Tuning a nanobody against a DUF6221 family protein

The target, a DUF6221 family protein from Jatrophihabitans: MTATASPTDTSDLVRFVLARLDDEDADMRRRVRDLRGRDDTESDTDEIGHLRSETLARRQVVGSVQQLLVLRDLPNEKAVRDVAASILRSLATPYADHPGFREHWHAANR

The starting nanobody, numbered sequentially along the chain rather than by an antibody scheme: QVQLVESGGGLVQAGGSLRLSCAASGSISSLIAIGWYRQAPGKQREVVATSLRIGMTEYADSVKGRFTISRDNDKNTVDLQMNNLKPEDTADYYCRATERLPDYQGRDYWGQGTQVTVSS

Here is the predicted structure of the unmutated complex.
């Protein structure tokens, strides 16, 4: 089930996802600090590097979606905006238990 | 600030082709979209084709299969190849660019236009 979101709701969803990515960055910075005080394993270092790469990729996707949401007077504008909102809801799925998550943000294929 | 200058308009017979060019001053890398719009006398301006920085191109249904938008990053231009022109394509053609601003806003820049006349 896919709902058409208002512009304000979509902006709130973007802010929610970005805040969750900020939380992940902060957590990874704390984990790096903790490892500096002892011998690192190759597995621990590789895991954090991979997680940082995943968070960066998600930020780039949000950035691309934000560009779509700024545009006006496009051919097929409603369809473009609906796809953008669907992508954002998919990106928010891992955070559905977060207290700031709104129930109507669940992805359509849930 | 971005300034846009269109060129390539003119008079052409129906079935003919024209290539429009939009030269941008300033950094094209800050533009999230650049495209072509047209306005026939007494009508509202309508979108023709848009090139998005994320790699998508979109066309109005009335021009699909006949018009092709392309970017030339070396020349800092966006071109519109118009094939199989029809009298209803007669209009002033305008280049539009959108710059991303903070807080999910955009700033539009418009060129002064180039006239295309398609005679039957």
């Amino acid at each position: 089930m896919t709902a058409t979101a208002s512009p304000t709701d979509t902006s709130d969803l973007v802010r929610f996802v970005l805040a969750r990515l900020d939380d992940e960055d902060a957590d990874m910075r704390r984990r790096v600090r903790d490892l500096r005080g002892r011998d690192d394993t190759e597995s621990d270092t590789d895991e954090i590097g991979h997680l940082r790469s995943e968070t960066l990729a998600r930020r780039q996707v949000v950035g691309s979606v934000q560009q779509l949401l700024v545009l006006r007077d496009l051919p097929n504008e409603k369809a473009v905006r609906d796809v953008a909102a669907s992508i954002l809801r998919s990106l928010a799925t891992p955070y559905a238990d977060h207290p700031g998550f709104r129930e109507h943000w669940h992805a359509a294929n849930r | 600030q971005v300034q846009l200058v269109e060129s390539g308009g003119g008079l052409v017979q129906a079935g003919g082709s024209l290539r429009l060019s939009c030269a941008a001053s300033g950094s094209i890398s800050s533009l999230i979209a650049i495209g072509w719009y047209r306005q026939a006398p007494g009508k509202q301006r309508e979108v023709v084709a848009t090139s998005l920085r994320i790699g998508m191109t979109e066309y109005a249904d009335s021009v699909k299969g006949r018009f092709t938008i392309s970017r030339d990053n070396d020349k800092n231009t966006v071109d519109l190849q118009m094939n199989n022109l029809k009298p209803e394509d007669t209009a002033d053609y305008y280049c539009r660019a959108t710059e991303r601003l903070p807080d999910y806003q955009g700033r539009d820049y418009w060129g002064q236009g180039t006239q295309v006349t398609v005679s039957s």

Every structure and binding outcome here comes from computer prediction, not from measurement.

Round 1. Glu58Phe, in the nanobody's CDR2, is predicted to diminish binding. The original glutamate rests against target Pro75 and hydrogen bonds to target Asn76, both in a loop. Phenylalanine swaps that flexible, charged side chain for a rigid ring, which may be too bulky here. The variant has no reliable placement on the target, so its new contacts are unknown. The starting design remains the baseline, the best design so far and the one each round builds on.

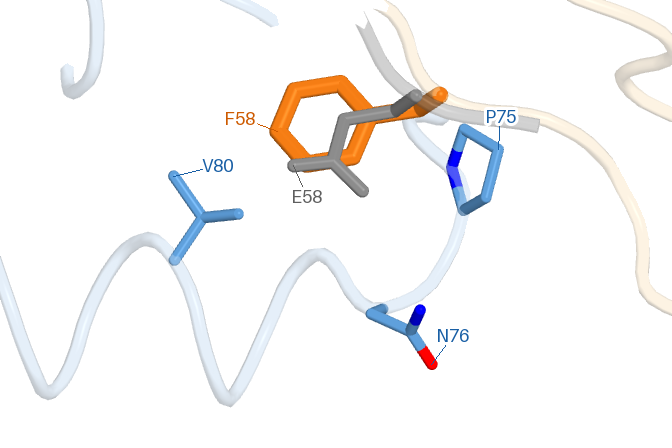
Glu58Phe beside target Pro75, Asn76 and Val80, with the old side chain in gray, the new one in orange and target residues in blue. Throughout, dashed lines are the polar contacts of just the one model drawn; the text follows the consensus of the predictions, so the two can differ.

Round 2. With Ile32Thr + Ile54Trp, the nanobody is predicted to bind worse. In the baseline, Ile32 of CDR1 lies across target Gln67, Val70 and Leu71, while Ile54 of CDR2 meets target Leu68. Threonine offers less hydrophobic surface and tryptophan demands far more room. Either could upset the fit, but the modelled complex is too uncertain to say which. Both mutations are dropped.

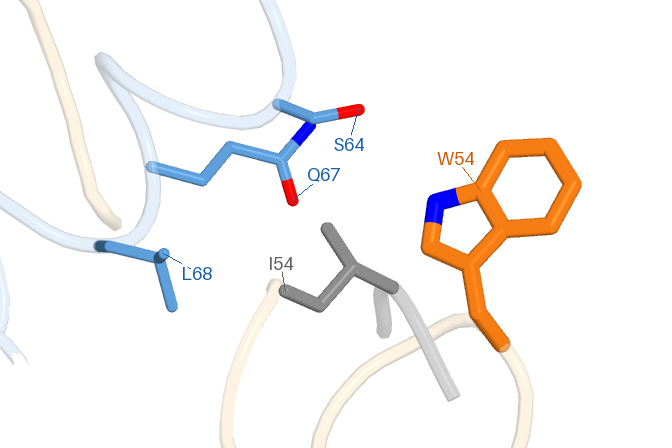
Ile54Trp near target Ser64, Gln67 and Leu68, with the variant overlaid on the earlier design's pose.

Round 3. Ile54Tyr + Tyr104Asn is predicted to weaken binding. Tyr104, in CDR3, normally leans on target Val14 and Gln66 and hydrogen bonds to the latter. Asparagine has much less reach, while tyrosine at 54 again puts a ring where isoleucine met target Leu68. Crowding at 54 is a plausible cause, though without a trustworthy structure the effects cannot be separated. The baseline stands.

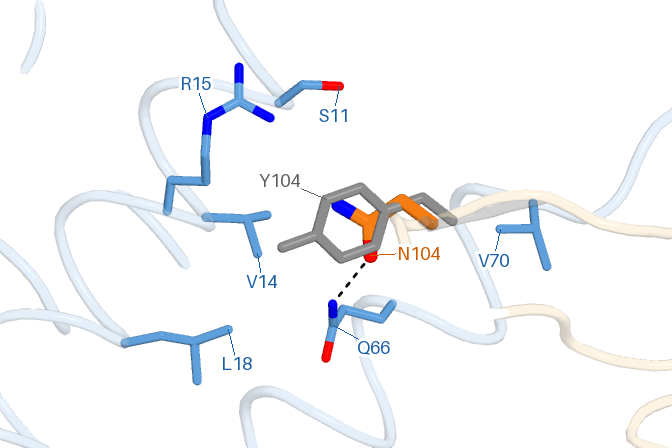
Tyr104Asn with target Ser11, Val14, Arg15, Leu18, Gln66 and Val70.

Round 4. The pair Glu58Lys + Gly106Asn is predicted to bind worse than the baseline. Lysine reverses the charge beside target Pro75 and Asn76. In CDR3, asparagine adds a polar side chain where glycine only grazed target Val70. The new charge may suit the target loop poorly, but no dependable binding arrangement emerges to confirm it. Neither mutation is kept.

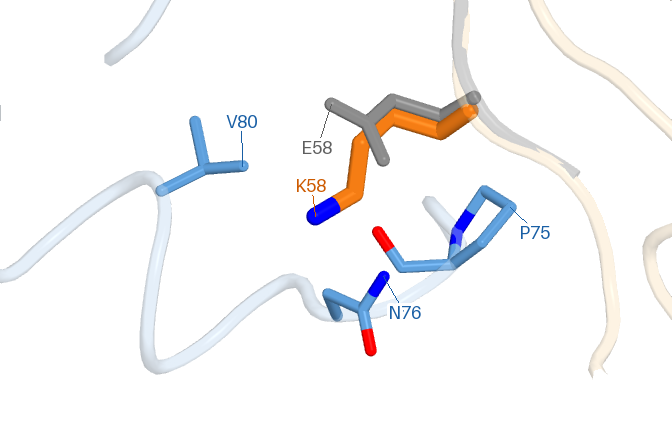
Glu58Lys near target Pro75, Asn76 and Val80, with the variant placed on the earlier design's pose.

Round 5. Ile32Leu + Tyr104Ile is predicted to diminish binding. Leucine shifts the branch point of the side chain covering target Gln67, Val70 and Leu71, a modest change. Isoleucine at 104 is more drastic, removing the ring against target Val14 and the hydrogen bond to target Gln66. Its branching near the backbone might also sit awkwardly in CDR3. The variant's position on the target is unresolved, and the baseline is unchanged.

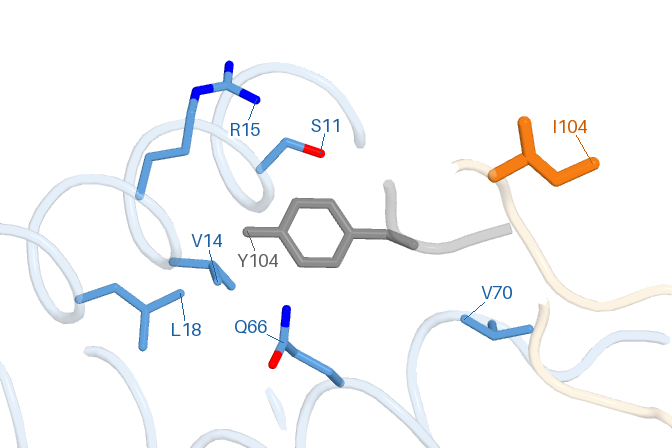
Tyr104Ile among target Ser11, Val14, Arg15, Leu18, Gln66 and Val70, with the variant overlaid on the earlier design's pose.

Round 6. Tyr104Phe, on its own, is predicted to boost binding. Removing the hydroxyl costs the hydrogen bond to target Gln66, yet the ring stays against target Val14 and Gln66 and now reaches target Ser11 too. The nanobody's Arg100 also settles against that glutamine. A likely reading is that the hydroxyl was not paying its way: a polar group must shed water to enter an interface, and a plain ring may nestle between these helices more easily. Phe104 joins the baseline.

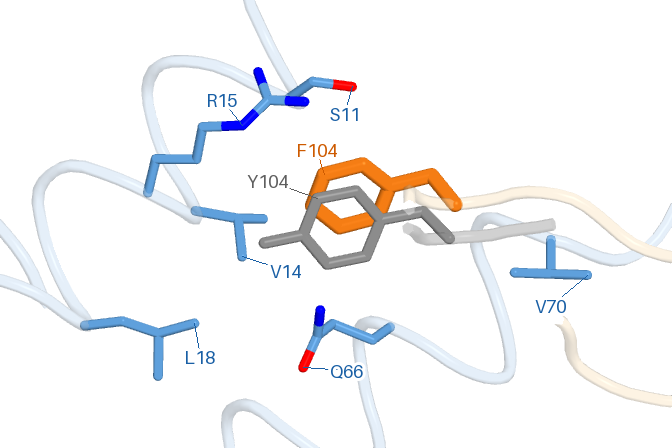
Tyr104Phe with target Ser11, Val14, Arg15, Leu18, Gln66 and Val70.

Round 7. After Ile54Val + Glu58Leu, the design is predicted to bind better. Ile54 had been touching target Gln67 and Leu68, and the smaller valine meets Ser64 and Gln67 instead. Leu58 gives up glutamate's hydrogen bond to target Asn76, keeps Pro75 and adds Leu74. That stretch of the target loop is hydrophobic, so leucine is a sensible partner, apparently fitting where the phenylalanine of round 1 did not. The credit cannot be divided between the mutations, and both carry forward.

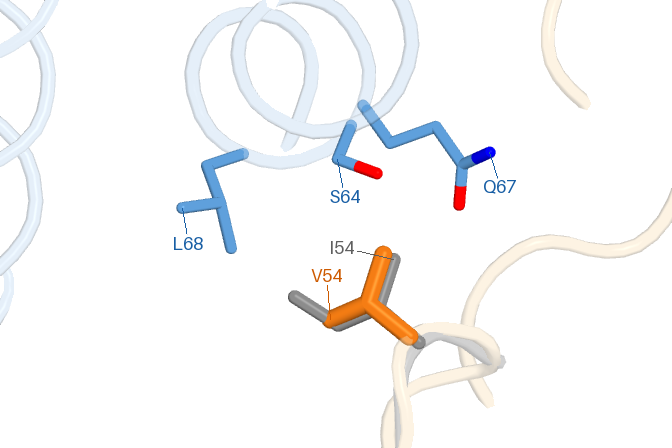
Ile54Val beside target Ser64, Gln67 and Leu68.

Round 8. Leu58Lys + Phe104Ile is predicted to diminish binding sharply. Lysine puts a charge where leucine covered target Leu74 and Pro75, and isoleucine replaces the ring lying on target Ser11, Val14 and Gln66. The complex cannot be modelled with confidence, but disturbing both patches at once could explain the size of the drop. Each substitution has now appeared twice in a weaker predicted binder, though never alone. The baseline holds.

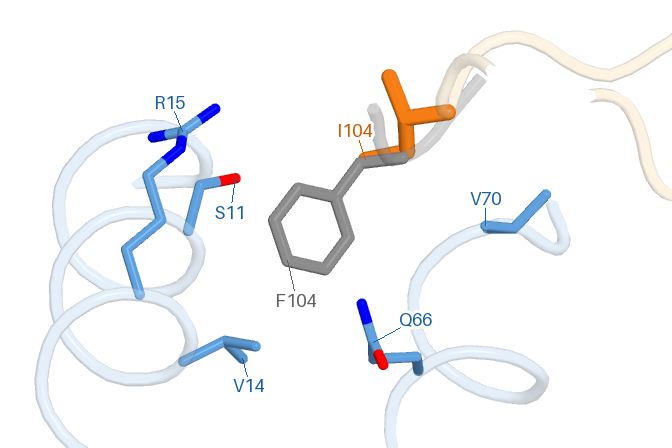
Phe104Ile near target Ser11, Val14, Arg15, Gln66 and Val70, with the variant placed on the earlier design's pose.

Round 9. Ile32Leu + Phe104Asn leaves predicted binding about the same. Leu32 covers target Gln67, Val70 and Leu71 just as isoleucine did. Asn104, however, loses the ring's hold on target Ser11 and Val14 and only brushes Gln66 and Val70. Elsewhere, the nanobody's Thr50 leaves target Leu74, and its Arg100 stops hydrogen bonding to target Gln66. The contacts do not explain why these losses cost so little, but a ring at 104 is evidently not indispensable in this combination. Neither mutation is adopted.

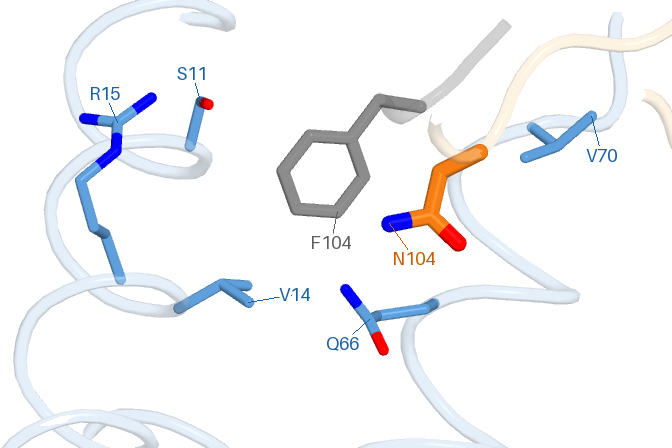
Phe104Asn with target Ser11, Val14, Arg15, Gln66 and Val70.

Round 10. For Arg100His + Gln105His, both in CDR3, predicted binding is essentially unchanged. Arginine lay against target Gln66 and hydrogen bonded to it, whereas the shorter histidine rests on target Val70. Position 105 skims that same valine before and after. This looks like an even trade of a polar contact for a nonpolar one, and the baseline stays put.

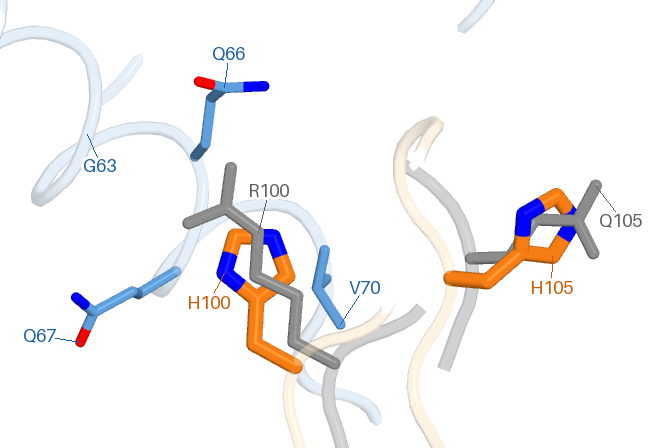
Arg100His + Gln105His beside target Gly63, Gln66, Gln67 and Val70.

Round 11. Thr50Asn + Arg100His is predicted to boost binding. His100 again exchanges target Gln66 for Val70, while in CDR2, Asn50 sits against target Leu74 as threonine did. Comparison with round 10 hints that Asn50 matters, but neither mutation is tested alone, and the contacts offer no clear reason for the gain. Both enter the baseline.

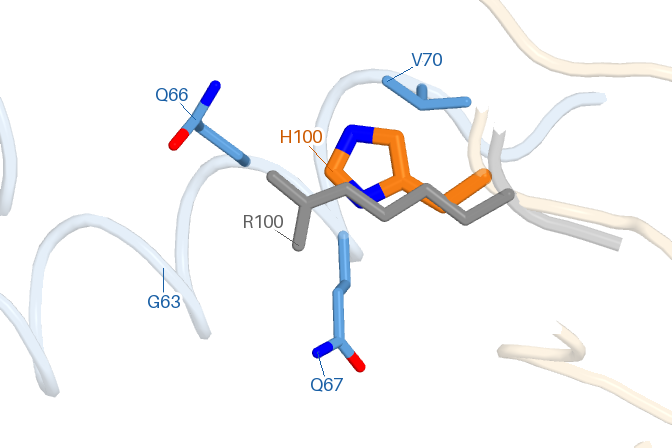
Arg100His with target Gly63, Gln66, Gln67 and Val70.

Round 12. With Arg53Ile + Tyr59Phe, both in CDR2, the nanobody is predicted to bind worse. These positions are on the rim of the interface: 53 grazes target Gln67 and 59 grazes target Pro75 and Asn76, with old and new side chains alike. The contacts therefore leave the loss unexplained. Perhaps removing polar groups from the rim exposes hydrophobic surface without burying any in return. The mutations are discarded.

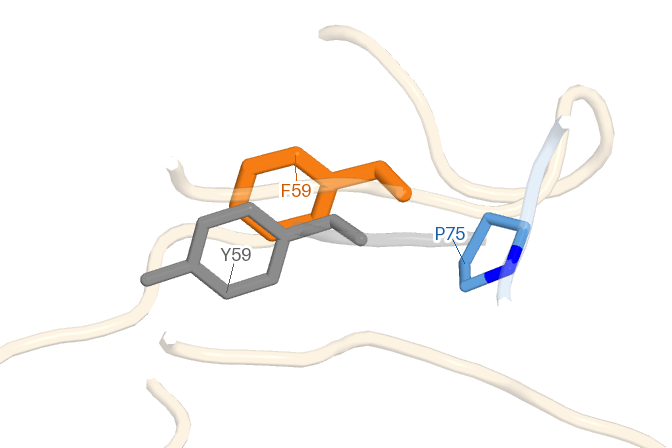
Tyr59Phe near target Pro75.

Round 13. Tyr59Glu + Asp103Gly makes no appreciable difference to predicted binding. Glu59 remains at the fringe of target Pro75 and Asn76. In CDR3, Asp103 made only glancing contact with target Arg15, and its replacement hydrogen bonds to target Gln66 through the backbone. Glycine can adopt angles that other residues resist, which may allow this bond. Any benefit is either small or offset by Glu59, and the baseline is retained.

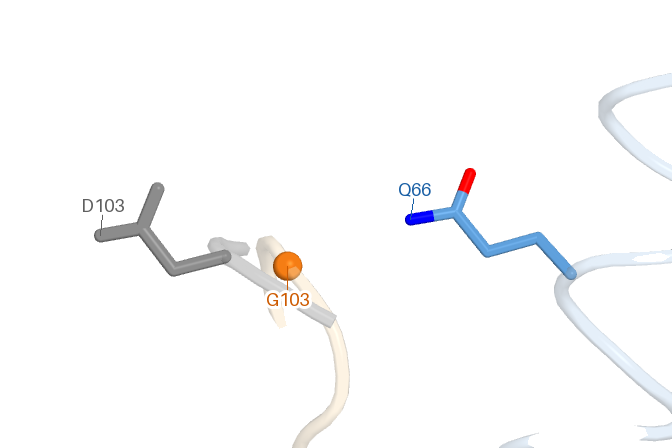
Asp103Gly beside target Gln66.

Round 14. The combination Asp103Gly + Gly106Thr is predicted to bind better. Gly103 makes the same backbone hydrogen bond to target Gln66. Thr106 now presses on target Val70, which glycine scarcely reached, while the nanobody's Ile32 lets go of it. Threonine's small, branched side chain seems a good match for valine. Round 13 suggests that Thr106 contributes, although it may need Gly103 alongside it. Both become part of the baseline.

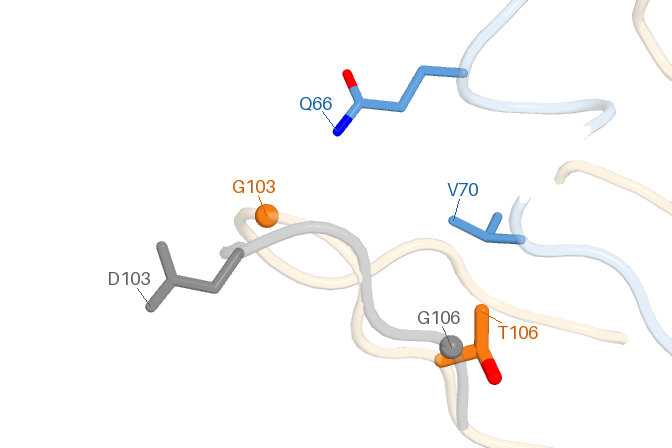
Asp103Gly + Gly106Thr with target Gln66 and Val70.

Round 15. Arg53Lys + Arg96Glu is predicted to diminish binding. Lys53 stays on the margin near target Gln67, much like arginine. The bigger change is in CDR3, where Arg96 hydrogen bonded to the backbone of target Arg72 and glutamate finds no lasting partner. Glutamate is shorter, cannot donate a hydrogen bond when charged, and may be repelled by nearby target Asp73. The nanobody's Val54 also loses the contact with target Leu68 that it has in the current baseline. Position 96 is the likelier cause, though it is not isolated, and both arginines stay.

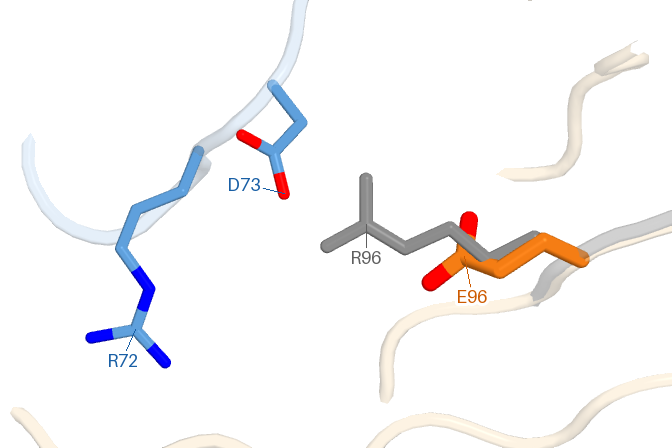
Arg96Glu beside target Arg72 and Asp73.

Round 16. Leu52Phe, a single mutation in CDR2, is predicted to bind far worse. The ring touches target Leu71 and Leu74 just as leucine did, but its neighbours suffer. The nanobody's Asn50 and Leu58 both lose target Leu74, and its Val54 loses target Leu68. The larger side chain probably acts as a wedge, holding the rest of CDR2 away from the target. Leu52 is kept.

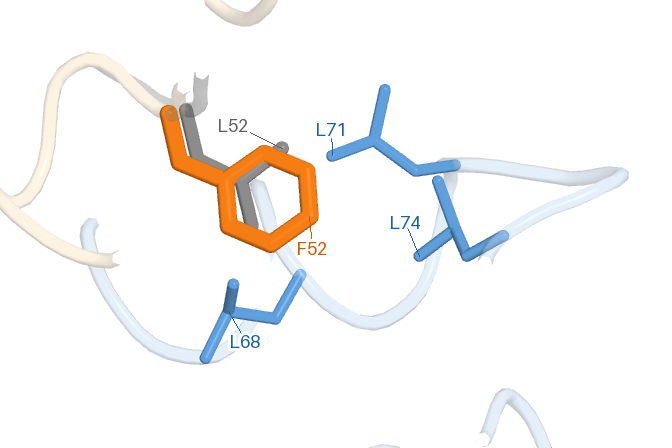
Leu52Phe with target Leu68, Leu71 and Leu74.

The best design overall is the baseline from round 14, carrying Thr50Asn + Ile54Val + Glu58Leu + Arg100His + Asp103Gly + Tyr104Phe + Gly106Thr. It is predicted to bind far better than the starting nanobody, with moderate confidence in the modelled interface.

Its sequence: QVQLVESGGGLVQAGGSLRLSCAASGSISSLIAIGWYRQAPGKQREVVANSLRVGMTLYADSVKGRFTISRDNDKNTVDLQMNNLKPEDTADYYCRATEHLPGFQTRDYWGQGTQVTVSS

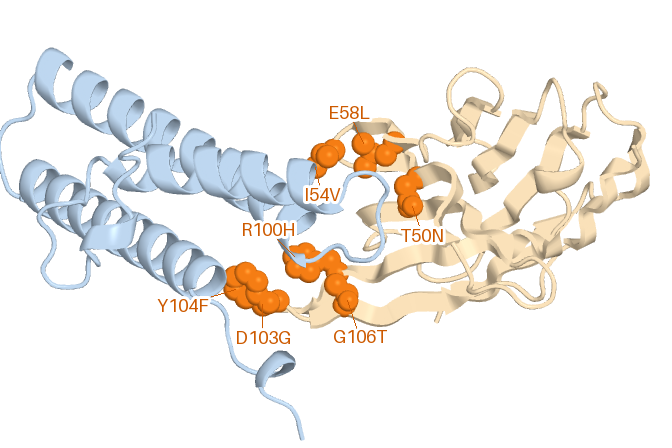
The whole final complex, with the target in pale blue, the nanobody in pale orange and side chains that differ from the start as orange spheres.

So what does this target want? The predictions favor close, mostly hydrophobic coverage of its Leu71, Leu74 and Pro75. In the final nanobody, Ile32, Ala33, Leu52 and Thr98 gather around target Leu71, while Val47, Asn50, Leu52 and Leu58 cover target Leu74. Modest aliphatic side chains look best here: leucine at 52, leucine at 58 reaching target Pro75 and Val80, and valine at 54 against target Ser64, Gln67 and Leu68. The nanobody's Arg96 and Tyr37 hydrogen bond to the backbone of target Arg72 and Asp73, respectively, and look worth preserving, though Tyr37 is never varied.

Along the target's helices, the predictions prefer phenylalanine to tyrosine at nanobody position 104, where the final ring meets target Ser11, Val14, Arg15, Gln66 and Val70. Around it they favor a compact CDR3 set, with His100 against target Gln66, Gly103 bonding to that glutamine through its backbone, and Thr106 on target Val70.

The clearest things to avoid are phenylalanine at nanobody positions 52 and 58, each predicted to diminish binding on its own. Large aromatics at 54, lysine at 58, glutamate at 96, isoleucine at 104 and less polar residues at 53 and 59 also look unfavorable, though that evidence comes only from paired mutations.